The target is an acetyltransferase of the GNAT family, from Actinomycetes.

Target sequence: MTTIDTPRLHLRPWNDTDAAELYELARDPRIGMLCGWKPFEHIDDAHQALSTVLATPDSYAVTLASTGEIVGSIALRIDTDSPEATVADIGYWIGAPHWGNGYATEAGHAIIDRARELGVETIILKYFDGNDASRRVSEKLGFAWQSREEDVEYPLIGKRLTVHRTELVLARR

Starting minibinder sequence: MERERERERVREIFERLLRAVLGGRPPPSPEDAELYQLVRALLMYYGGVGLEEAFRKVERRVRRLRRERRRR

Computed backbone of the complex, before any changes:
């Protein structure tokens, strides 16, 4: 199991014992609606996420190194079903109480370094139109805007949204 | 034509699994468990995967699984 340290953060695998902390953060509708999933309504939603989407390789709880408090989530996903297995995407969110501290950018740099270690050649980061915080994070991390796609359906929140796609091409070593 | 028929069959599988996930129901059968969990994970993932992208990822998984079965 991989862990990653940054000056303020400790990125670690999720554990089922994280369910209560995860639920308290993920029940905030401001997070899920920016990420395309329905705010958690029961702790069972947290257990379900911990057993599925959060149980994949390189999916991390973003914790404060000083206290161990969970402040968010970040994942690097490589589609191993694709001949483009050198392309990955980053998905992340920071809990609303922890916004404005630069945690997304700090964790993002760490995940980019991890992607290089894994042989990833291109990282994708997407954000919804109007999500200025994620746009700024993408810019700080060096992602270049590539395209937008209109009328993308997100069934869990019952919306069609415009999605911006950005890319970071990683240098060969 | 063969590619189009294959895609149509995969879309039927995807739509069946999608209805189960959205309805909060378990996988329709034990054979569907892997694809069901993939569909659920894609819909719950961090906002980067819309419905058509979810279908494309499922389609790629089905193709890989079929290649693996042929190799035995």
């Amino acid at each position: 199991m991989t862990t990653i340290d940054t000056p303020r953060l400790h990125l670690r695998p999720w554990n089922d014992t994280d369910a209560a902390e995860l639920y308290e953060l993920a029940r905030d509708p401001r997070i899920g609606m920016l990420c395309g999933w329905k705010p958690f309504e029961h702790i069972d939603d947290a257990h379900q996420a911990l057993s599925t989407v959060l149980a994949t390789p390189d999916s991390y709880a973003v914790t404060l190194a000083s206290t161990g408090e969970i402040v968010g989530s970040i994942a690097l996903r490589i589609d191993t079903d694709s001949p483009e297995a050198t392309v990955a995407d980053i998905g992340y969110w920071i809990g609303a109480p922890h916004w404005g501290n630069g945690y997304a950018t700090e964790a993002g740099h760490a995940i980019i370094d991890r992607a290089r270690e894994l042989g990833v050649e291109t990282i994708i980061l997407k954000y919804f139109d109007g999500n200025d915080a994620s746009r700024r994070v993408s810019e700080k991390l060096g992602f270049a805007w590539q395209s937008r796609e209109e009328d993308v359906e997100y069934p869990l929140i019952g919306k069609r949204l415009t999605v911006h796609r950005t890319e970071l091409v990683l240098a060969r070593r | 034509m063969e590619r189009e028929r294959e895609r149509e069959r995969v879309r039927e599988i995807f739509e069946r699994l999608l209805r189960a996930v959205l309805g909060g129901r378990p996988p329709p059968s034990p054979e569907d468990a892997e694809l069901y969990q993939l569909v659920r994970a894609l819909l719950m993932y961090y906002g980067g995967v819309g419905l058509e992208e979810a279908f494309r990822k499922v389609e790629r998984r089905v193709r890989r699984l079929r290649r693996e079965r042929r190799r035995r």

All structures and binding outcomes described here are computed predictions, and none has been measured in an experiment.

The first candidate changes leucine 51 to phenylalanine, in the binder's third helix, and predicted affinity is lower. Leu51 lies against the target's Glu153 and Pro155 and forms a backbone-to-backbone hydrogen bond with Glu153. The variant cannot be placed reliably on the target, so its contacts are unknown, but a rigid ring may fit poorly where two backbones approach so closely. The starting design remains the current lead.

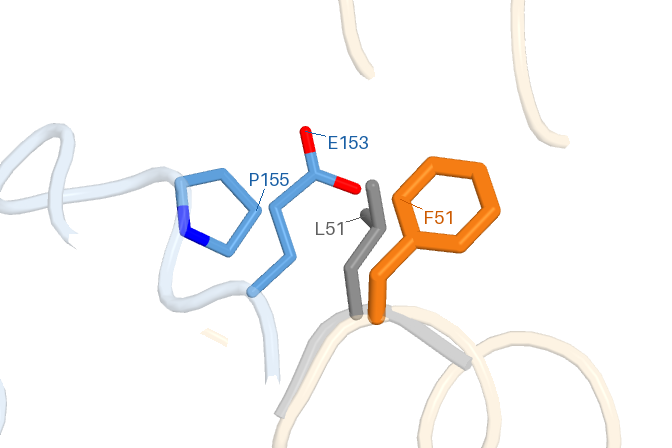
Leucine 51 to phenylalanine beside the target's Glu153 and Pro155, with the old side chain gray, the new one orange and target residues blue. In every panel, a dashed line is a polar contact in that particular model; the text goes by what most predictions agree on, which may be fewer bonds.

The next candidate combines arginine 40 to glutamate and leucine 43 to isoleucine, in the second helix, with glutamate 53 to methionine in the third. Together they are predicted to weaken binding greatly. In the current lead, Arg40 rests on the target's Gln48, Leu43 covers its Pro155 and Leu156, and Glu53 forms a salt bridge with its Lys126. Methionine cannot keep that charge pair, but with no dependable structure and all the edits made at once, no single cause can be assigned. All are discarded.

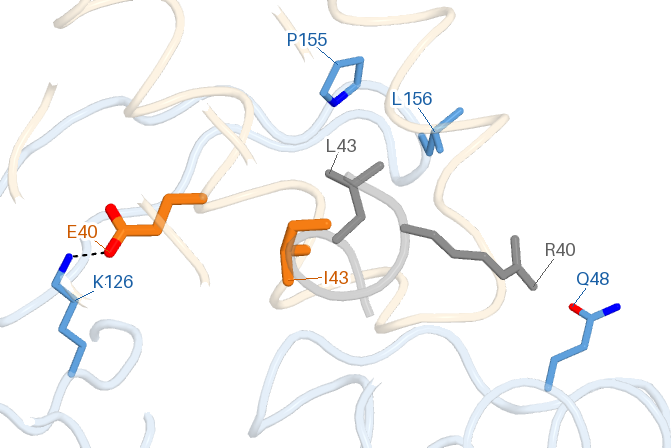
Leucine 43 to isoleucine and arginine 40 to glutamate, with the target's Gln48, Lys126, Pro155 and Leu156.

Changing tyrosine 45 to phenylalanine, in the loop after the binder's second helix, is computed to be unfavorable. Tyr45 touches the target's Val53 and Arg77. The edit removes only a hydroxyl, yet the binding mode becomes uncertain, which suggests that a purely hydrocarbon ring of this size is not enough here. Tyrosine stays.

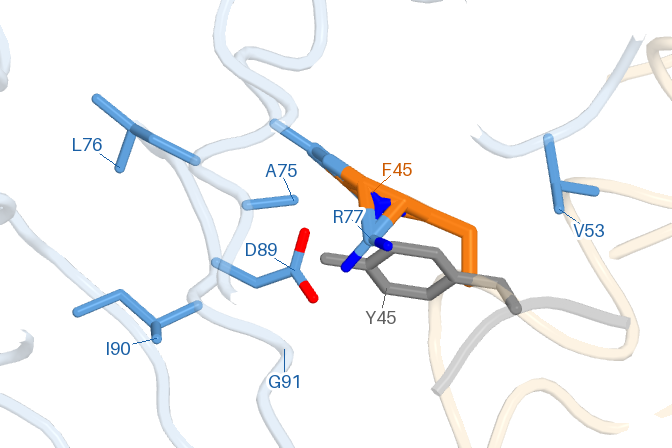
Tyrosine 45 to phenylalanine, with the target's Val53, Ala75 to Arg77 and Asp89 to Gly91.

With arginine 64 to asparagine, the modelled interaction gets weaker. Arg64, in the third helix, lies against the target's Asp81 and forms a salt bridge with it. The variant's position is unresolved, but a short, neutral amide presumably lacks both the reach and the charge for this pairing. The edit is dropped.

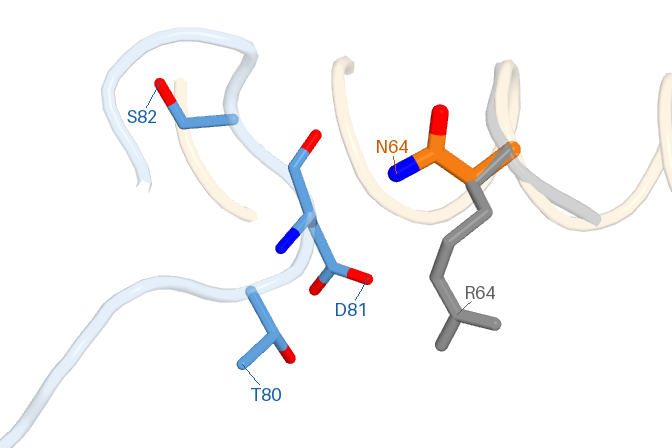
Arginine 64 to asparagine, overlaid on the earlier design's pose, near the target's Thr80, Asp81 and Ser82.

Arginine 61 to threonine, one helical turn earlier, gives a much lower predicted affinity. Arg61 also touches the target's Asp81 and pairs with its charge. Again no trustworthy placement emerges. Threonine removes the charge and is also less suited to a helix, and either could contribute. The current lead is unchanged.

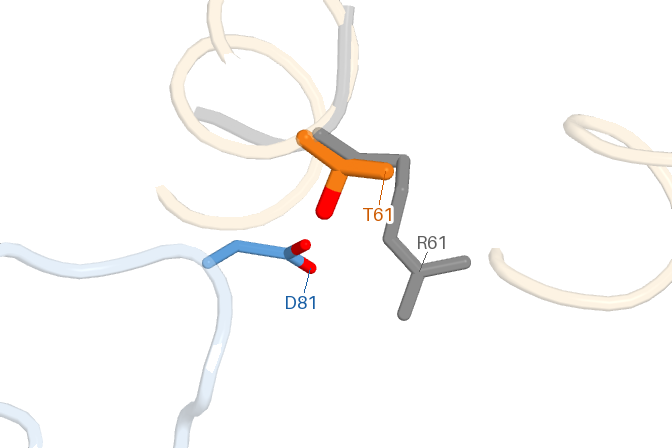
Arginine 61 to threonine, overlaid on the earlier design's pose, beside the target's Asp81.

Tyrosine 45 to tryptophan is predicted to strengthen binding greatly. Where tyrosine touches the target's Val53 and Arg77, the indole keeps Arg77 and spreads over Ala75, Asp89, Ile90 and Gly91. The binder's neighboring Met44 also gains contact with the target's Trp37, Phe40 and Val53. The broad ring probably suits the strand surface left open by small alanine and glycine residues, and, unlike phenylalanine, it retains a hydrogen-bond donor. This candidate becomes the current lead.

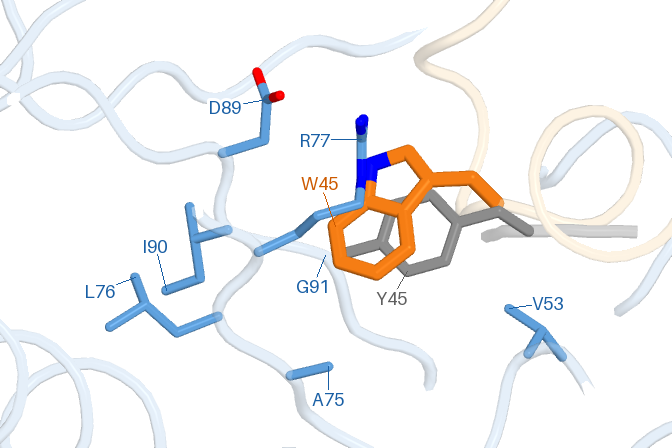
Tyrosine 45 to tryptophan, with the target's Val53, Ala75 to Arg77 and Asp89 to Gly91.

On this background, leucine 51 to lysine is computed to be favorable. Lysine keeps the backbone hydrogen bond to the target's Glu153 and the packing against Glu153 and Pro155, so the contacts alone do not explain the gain. Its flexible chain may fit where phenylalanine's ring does not, while bringing positive charge near the glutamate, although no salt bridge appears. Lys51 joins the current lead.

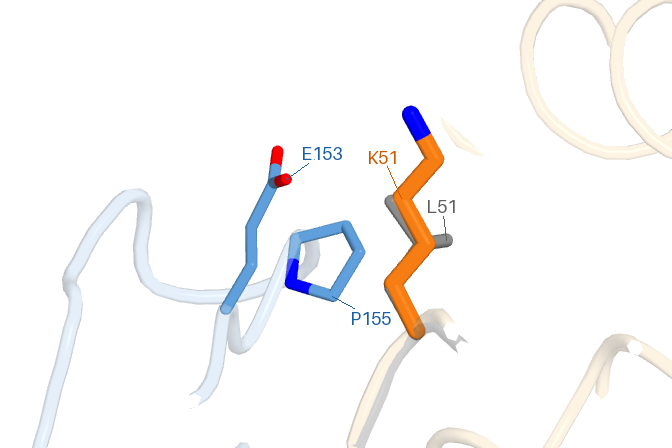
Leucine 51 to lysine beside the target's Glu153 and Pro155.

Predicted affinity falls with methionine 44 to threonine, at the end of the second helix. Met44 nestles against the target's Trp37, Phe40 and Val53, and its backbone hydrogen-bonds to Trp37. Threonine loses that bond and only grazes Trp37, Val53 and Leu156. It seems too short and polar for this hydrophobic patch, and methionine is retained.

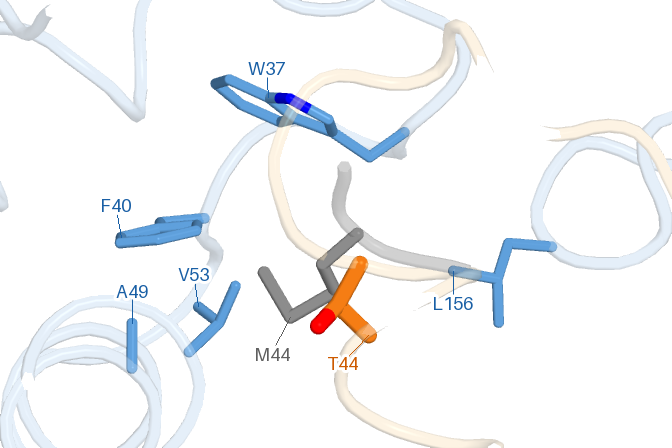
Methionine 44 to threonine, with the target's Trp37, Phe40, Ala49, Val53 and Leu156.

Another candidate joins methionine 44 to threonine with tyrosine 46 to serine in the loop and arginine 66 to glutamate in the third helix. The modelled interaction gets much weaker. Thr44 again makes only glancing contact. Tyr46 hydrogen-bonds to the target's Ser73 and lies across Ala75, Gly91, Tyr92 and Trp93, whereas Ser46 has just a backbone hydrogen bond to Arg77. The binder's Trp45 also loses the target's Ile90, and position 66 makes no lasting contact in either form. The loop appears to be reseated, though the edits' shares cannot be separated. None is kept.

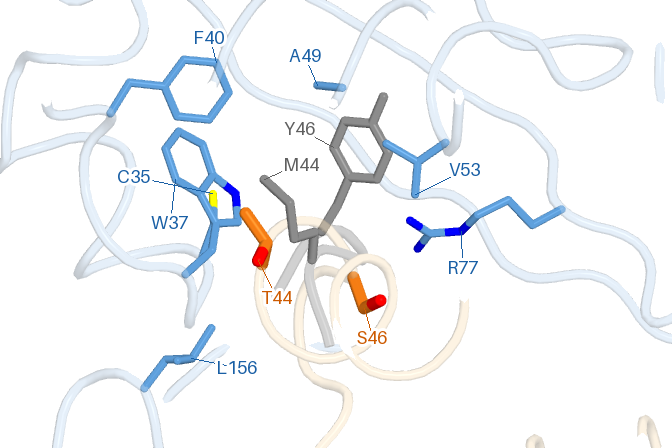
Tyrosine 46 to serine and methionine 44 to threonine, with target residues including Trp37, Phe40, Arg77 and Leu156.

Reverting tryptophan 45 to tyrosine, with Lys51 still present, is computed to be strongly unfavorable. Of the target surface covered by the indole, tyrosine holds only Arg77, and the binder's Met44 loses its hold on the target's Trp37 and Val53. This supports the inference that tryptophan both covers the strands and positions its neighbor. Trp45 stays.

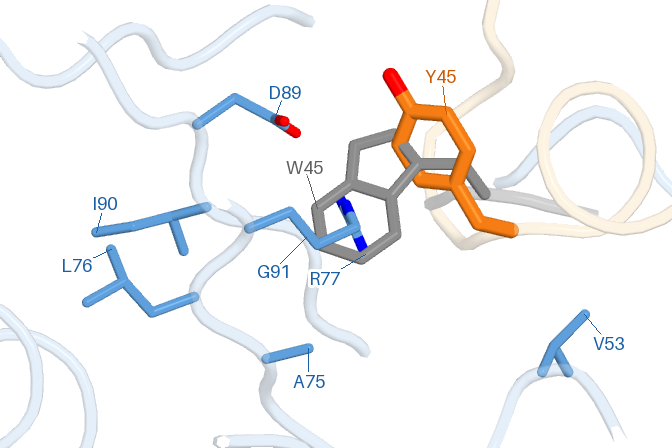
Tryptophan 45 to tyrosine, with the target's Val53, Ala75 to Arg77 and Asp89 to Gly91.

Arginine 40 to phenylalanine, methionine 44 to threonine and tyrosine 46 to serine together lower predicted affinity sharply. The binder's Phe40 rests on the target's Gln48, to which arginine donates a hydrogen bond. Thr44 leaves the Trp37 patch and touches only Leu156, and Ser46 trades tyrosine's contacts for a backbone bond to Arg77. The binder shifts on the target, and its Trp45 loses Ala75, Asp89 and Ile90. That displacement plausibly accounts for much of the loss, and the set is rejected.

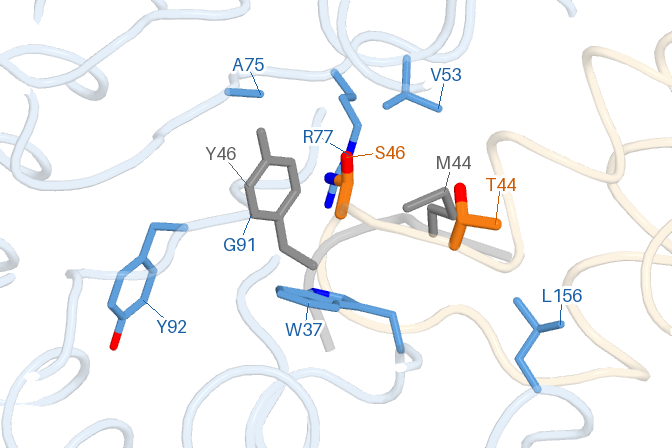
Tyrosine 46 to serine and methionine 44 to threonine, with target residues including Trp37, Arg77, Tyr92 and Leu156.

Valine 39 to alanine, in the second helix, leaves predicted affinity essentially unchanged. Neither side chain makes persistent contact with the target, which probably explains the tolerance. The binder's Arg64 loses its packing against the target's Asp81 without evident cost. The current lead keeps valine.

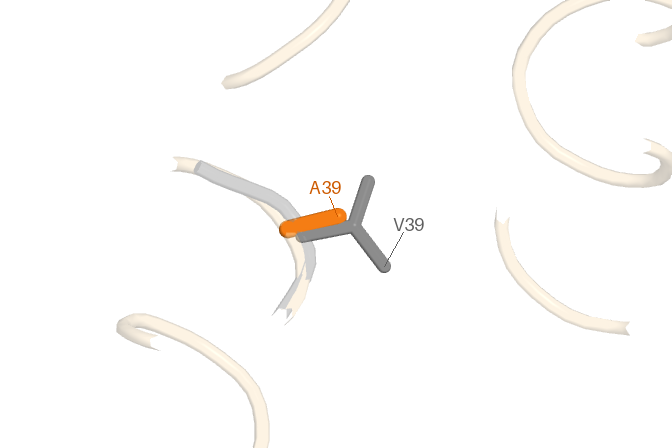
Valine 39 to alanine, with no target residue near enough to be drawn.

The following candidate changes leucine 18 to asparagine in the first helix, along with tyrosine 46 to valine and glycine 48 to valine in the loop. It is predicted to weaken binding severely. In the current lead, Leu18 touches the target's Pro155, Tyr46 lies on the strands around Gly91, and the backbone of Gly48 hydrogen-bonds to Lys126. The variant has no well-defined placement. Lost hydrophobic contact or strain from branched residues in the loop could each be responsible, and the edits are set aside.

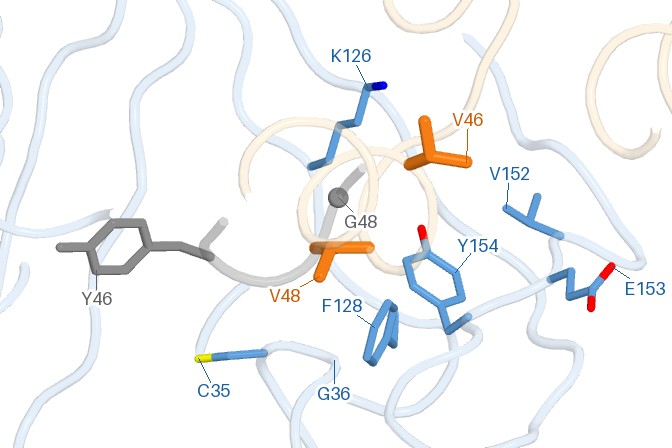
Tyrosine 46 to valine and glycine 48 to valine, overlaid on the earlier design's pose, with target residues including Cys35, Lys126, Phe128 and Tyr154.

With glycine 23 to alanine in the first helix, arginine 40 to phenylalanine and tyrosine 46 to serine, the modelled interaction gets stronger. Ala23, like glycine, has no stable target contact, though it may steady its helix. The binder's Phe40 exchanges a hydrogen bond to the target's Gln48 for packing on Gln48 and Thr52. Ser46 now sits against Cys35, Gly91 and Tyr92 and hydrogen-bonds to Trp37. The binder's Trp45 gains the target's Leu76, while its Gly47 loses a backbone bond to Cys35.

No single edit can be credited. Phe40 and Ser46 fare far worse alongside Thr44, so they may need Met44 to hold the loop in place, although Ala23 also distinguishes the two candidates. All three edits pass into the current lead.

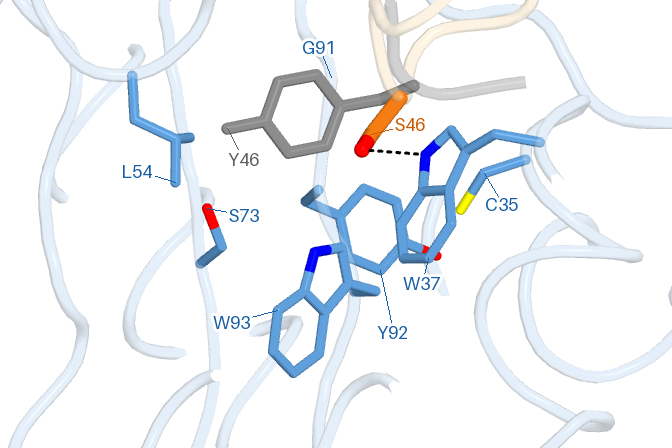
Tyrosine 46 to serine, with the target's Cys35, Trp37, Leu54, Ser73 and Gly91 to Trp93.

Glycine 48 to lysine is computed to be roughly neutral. The backbone hydrogen bonds to the target's Lys126 and Tyr154 persist, and the new side chain touches both residues as well as Cys35, Tyr127 and Phe128. Meanwhile, the binder's Trp45, Ser46 and Arg60 lose packing on the target's Leu76, Tyr92 and Asp81, respectively. Gains and losses may cancel, and glycine is kept.

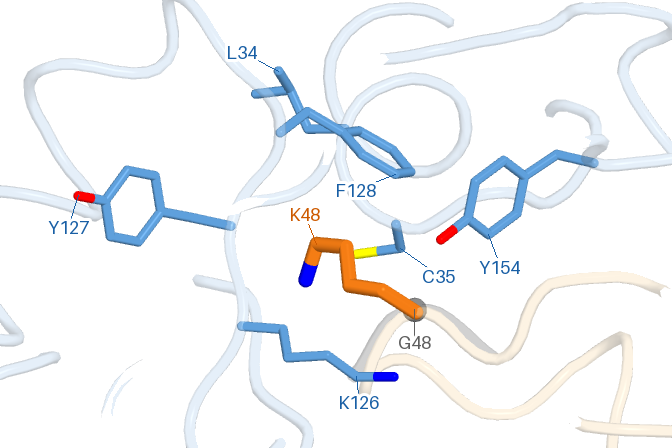
Glycine 48 to lysine, with the target's Leu34, Cys35, Lys126 to Phe128 and Tyr154.

Serine 46 to tryptophan is predicted to weaken binding. The indole keeps serine's contacts with the target's Cys35, Gly91 and Tyr92, adds Leu54, Ala75 and Trp93, and hydrogen-bonds to the backbone of Tyr92. The binder's Gly47 also regains its bond to Cys35. However, the hydrogen bond from position 46 to Trp37 disappears, and Trp45 loses Leu76. The wider contact does not explain the result; perhaps the adjacent indoles compete for space. Serine stays.

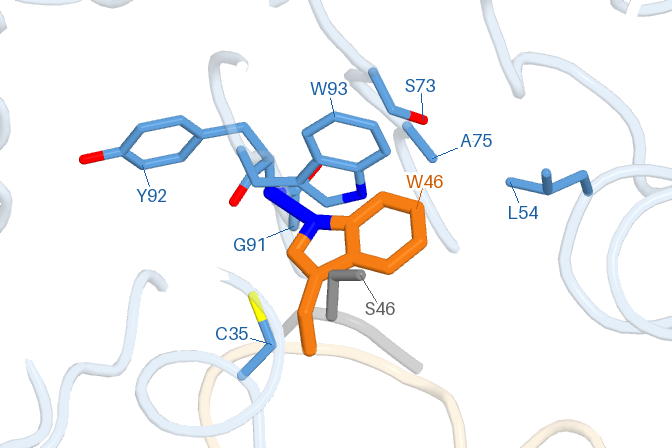
Serine 46 to tryptophan, with the target's Cys35, Leu54, Ser73, Ala75 and Gly91 to Trp93.

The best design overall carries glycine 23 to alanine, arginine 40 to phenylalanine, tyrosine 45 to tryptophan, tyrosine 46 to serine and leucine 51 to lysine. Its interface is modelled with confidence, and its predicted affinity is far higher than that of the starting design.

Final sequence: MERERERERVREIFERLLRAVLAGRPPPSPEDAELYQLVFALLMWSGGVGKEEAFRKVERRVRRLRRERRRR

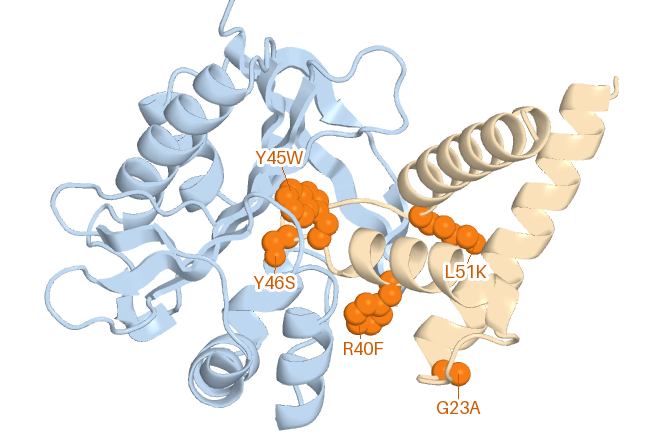
The whole final complex, with the target pale blue, the binder pale orange and side chains that differ from the start as orange spheres.

Against this target, the predictions chiefly favor tryptophan at binder position 45, covering the target's Ala75 to Arg77 and Asp89 to Gly91 and hydrogen-bonding to Asp89. Beside it they favor a long hydrophobic side chain, Met44, against the target's Trp37, Phe40 and Val53. With these in place, a small polar residue at 46 and phenylalanine at 40 are accommodated, although their separate benefits are unproven.

Flanking this center, the favored design lays its Leu18, Leu22 and Leu43 on the target around Pro155 and Leu156, and keeps backbone hydrogen bonds from positions 48 and 51, with lysine preferred at 51. Its Arg61 and Arg64 pair with the target's Asp81, its Arg60 with Asp79 and its Glu53 with Lys126.

The predictions disfavor smaller rings at 45, threonine at 44, phenylalanine at 51, tryptophan at 46 and short neutral replacements for Arg61 or Arg64. Extra contact at 46 or 48 brings no computed gain in these candidates, and in both cases it comes with reduced packing by Trp45.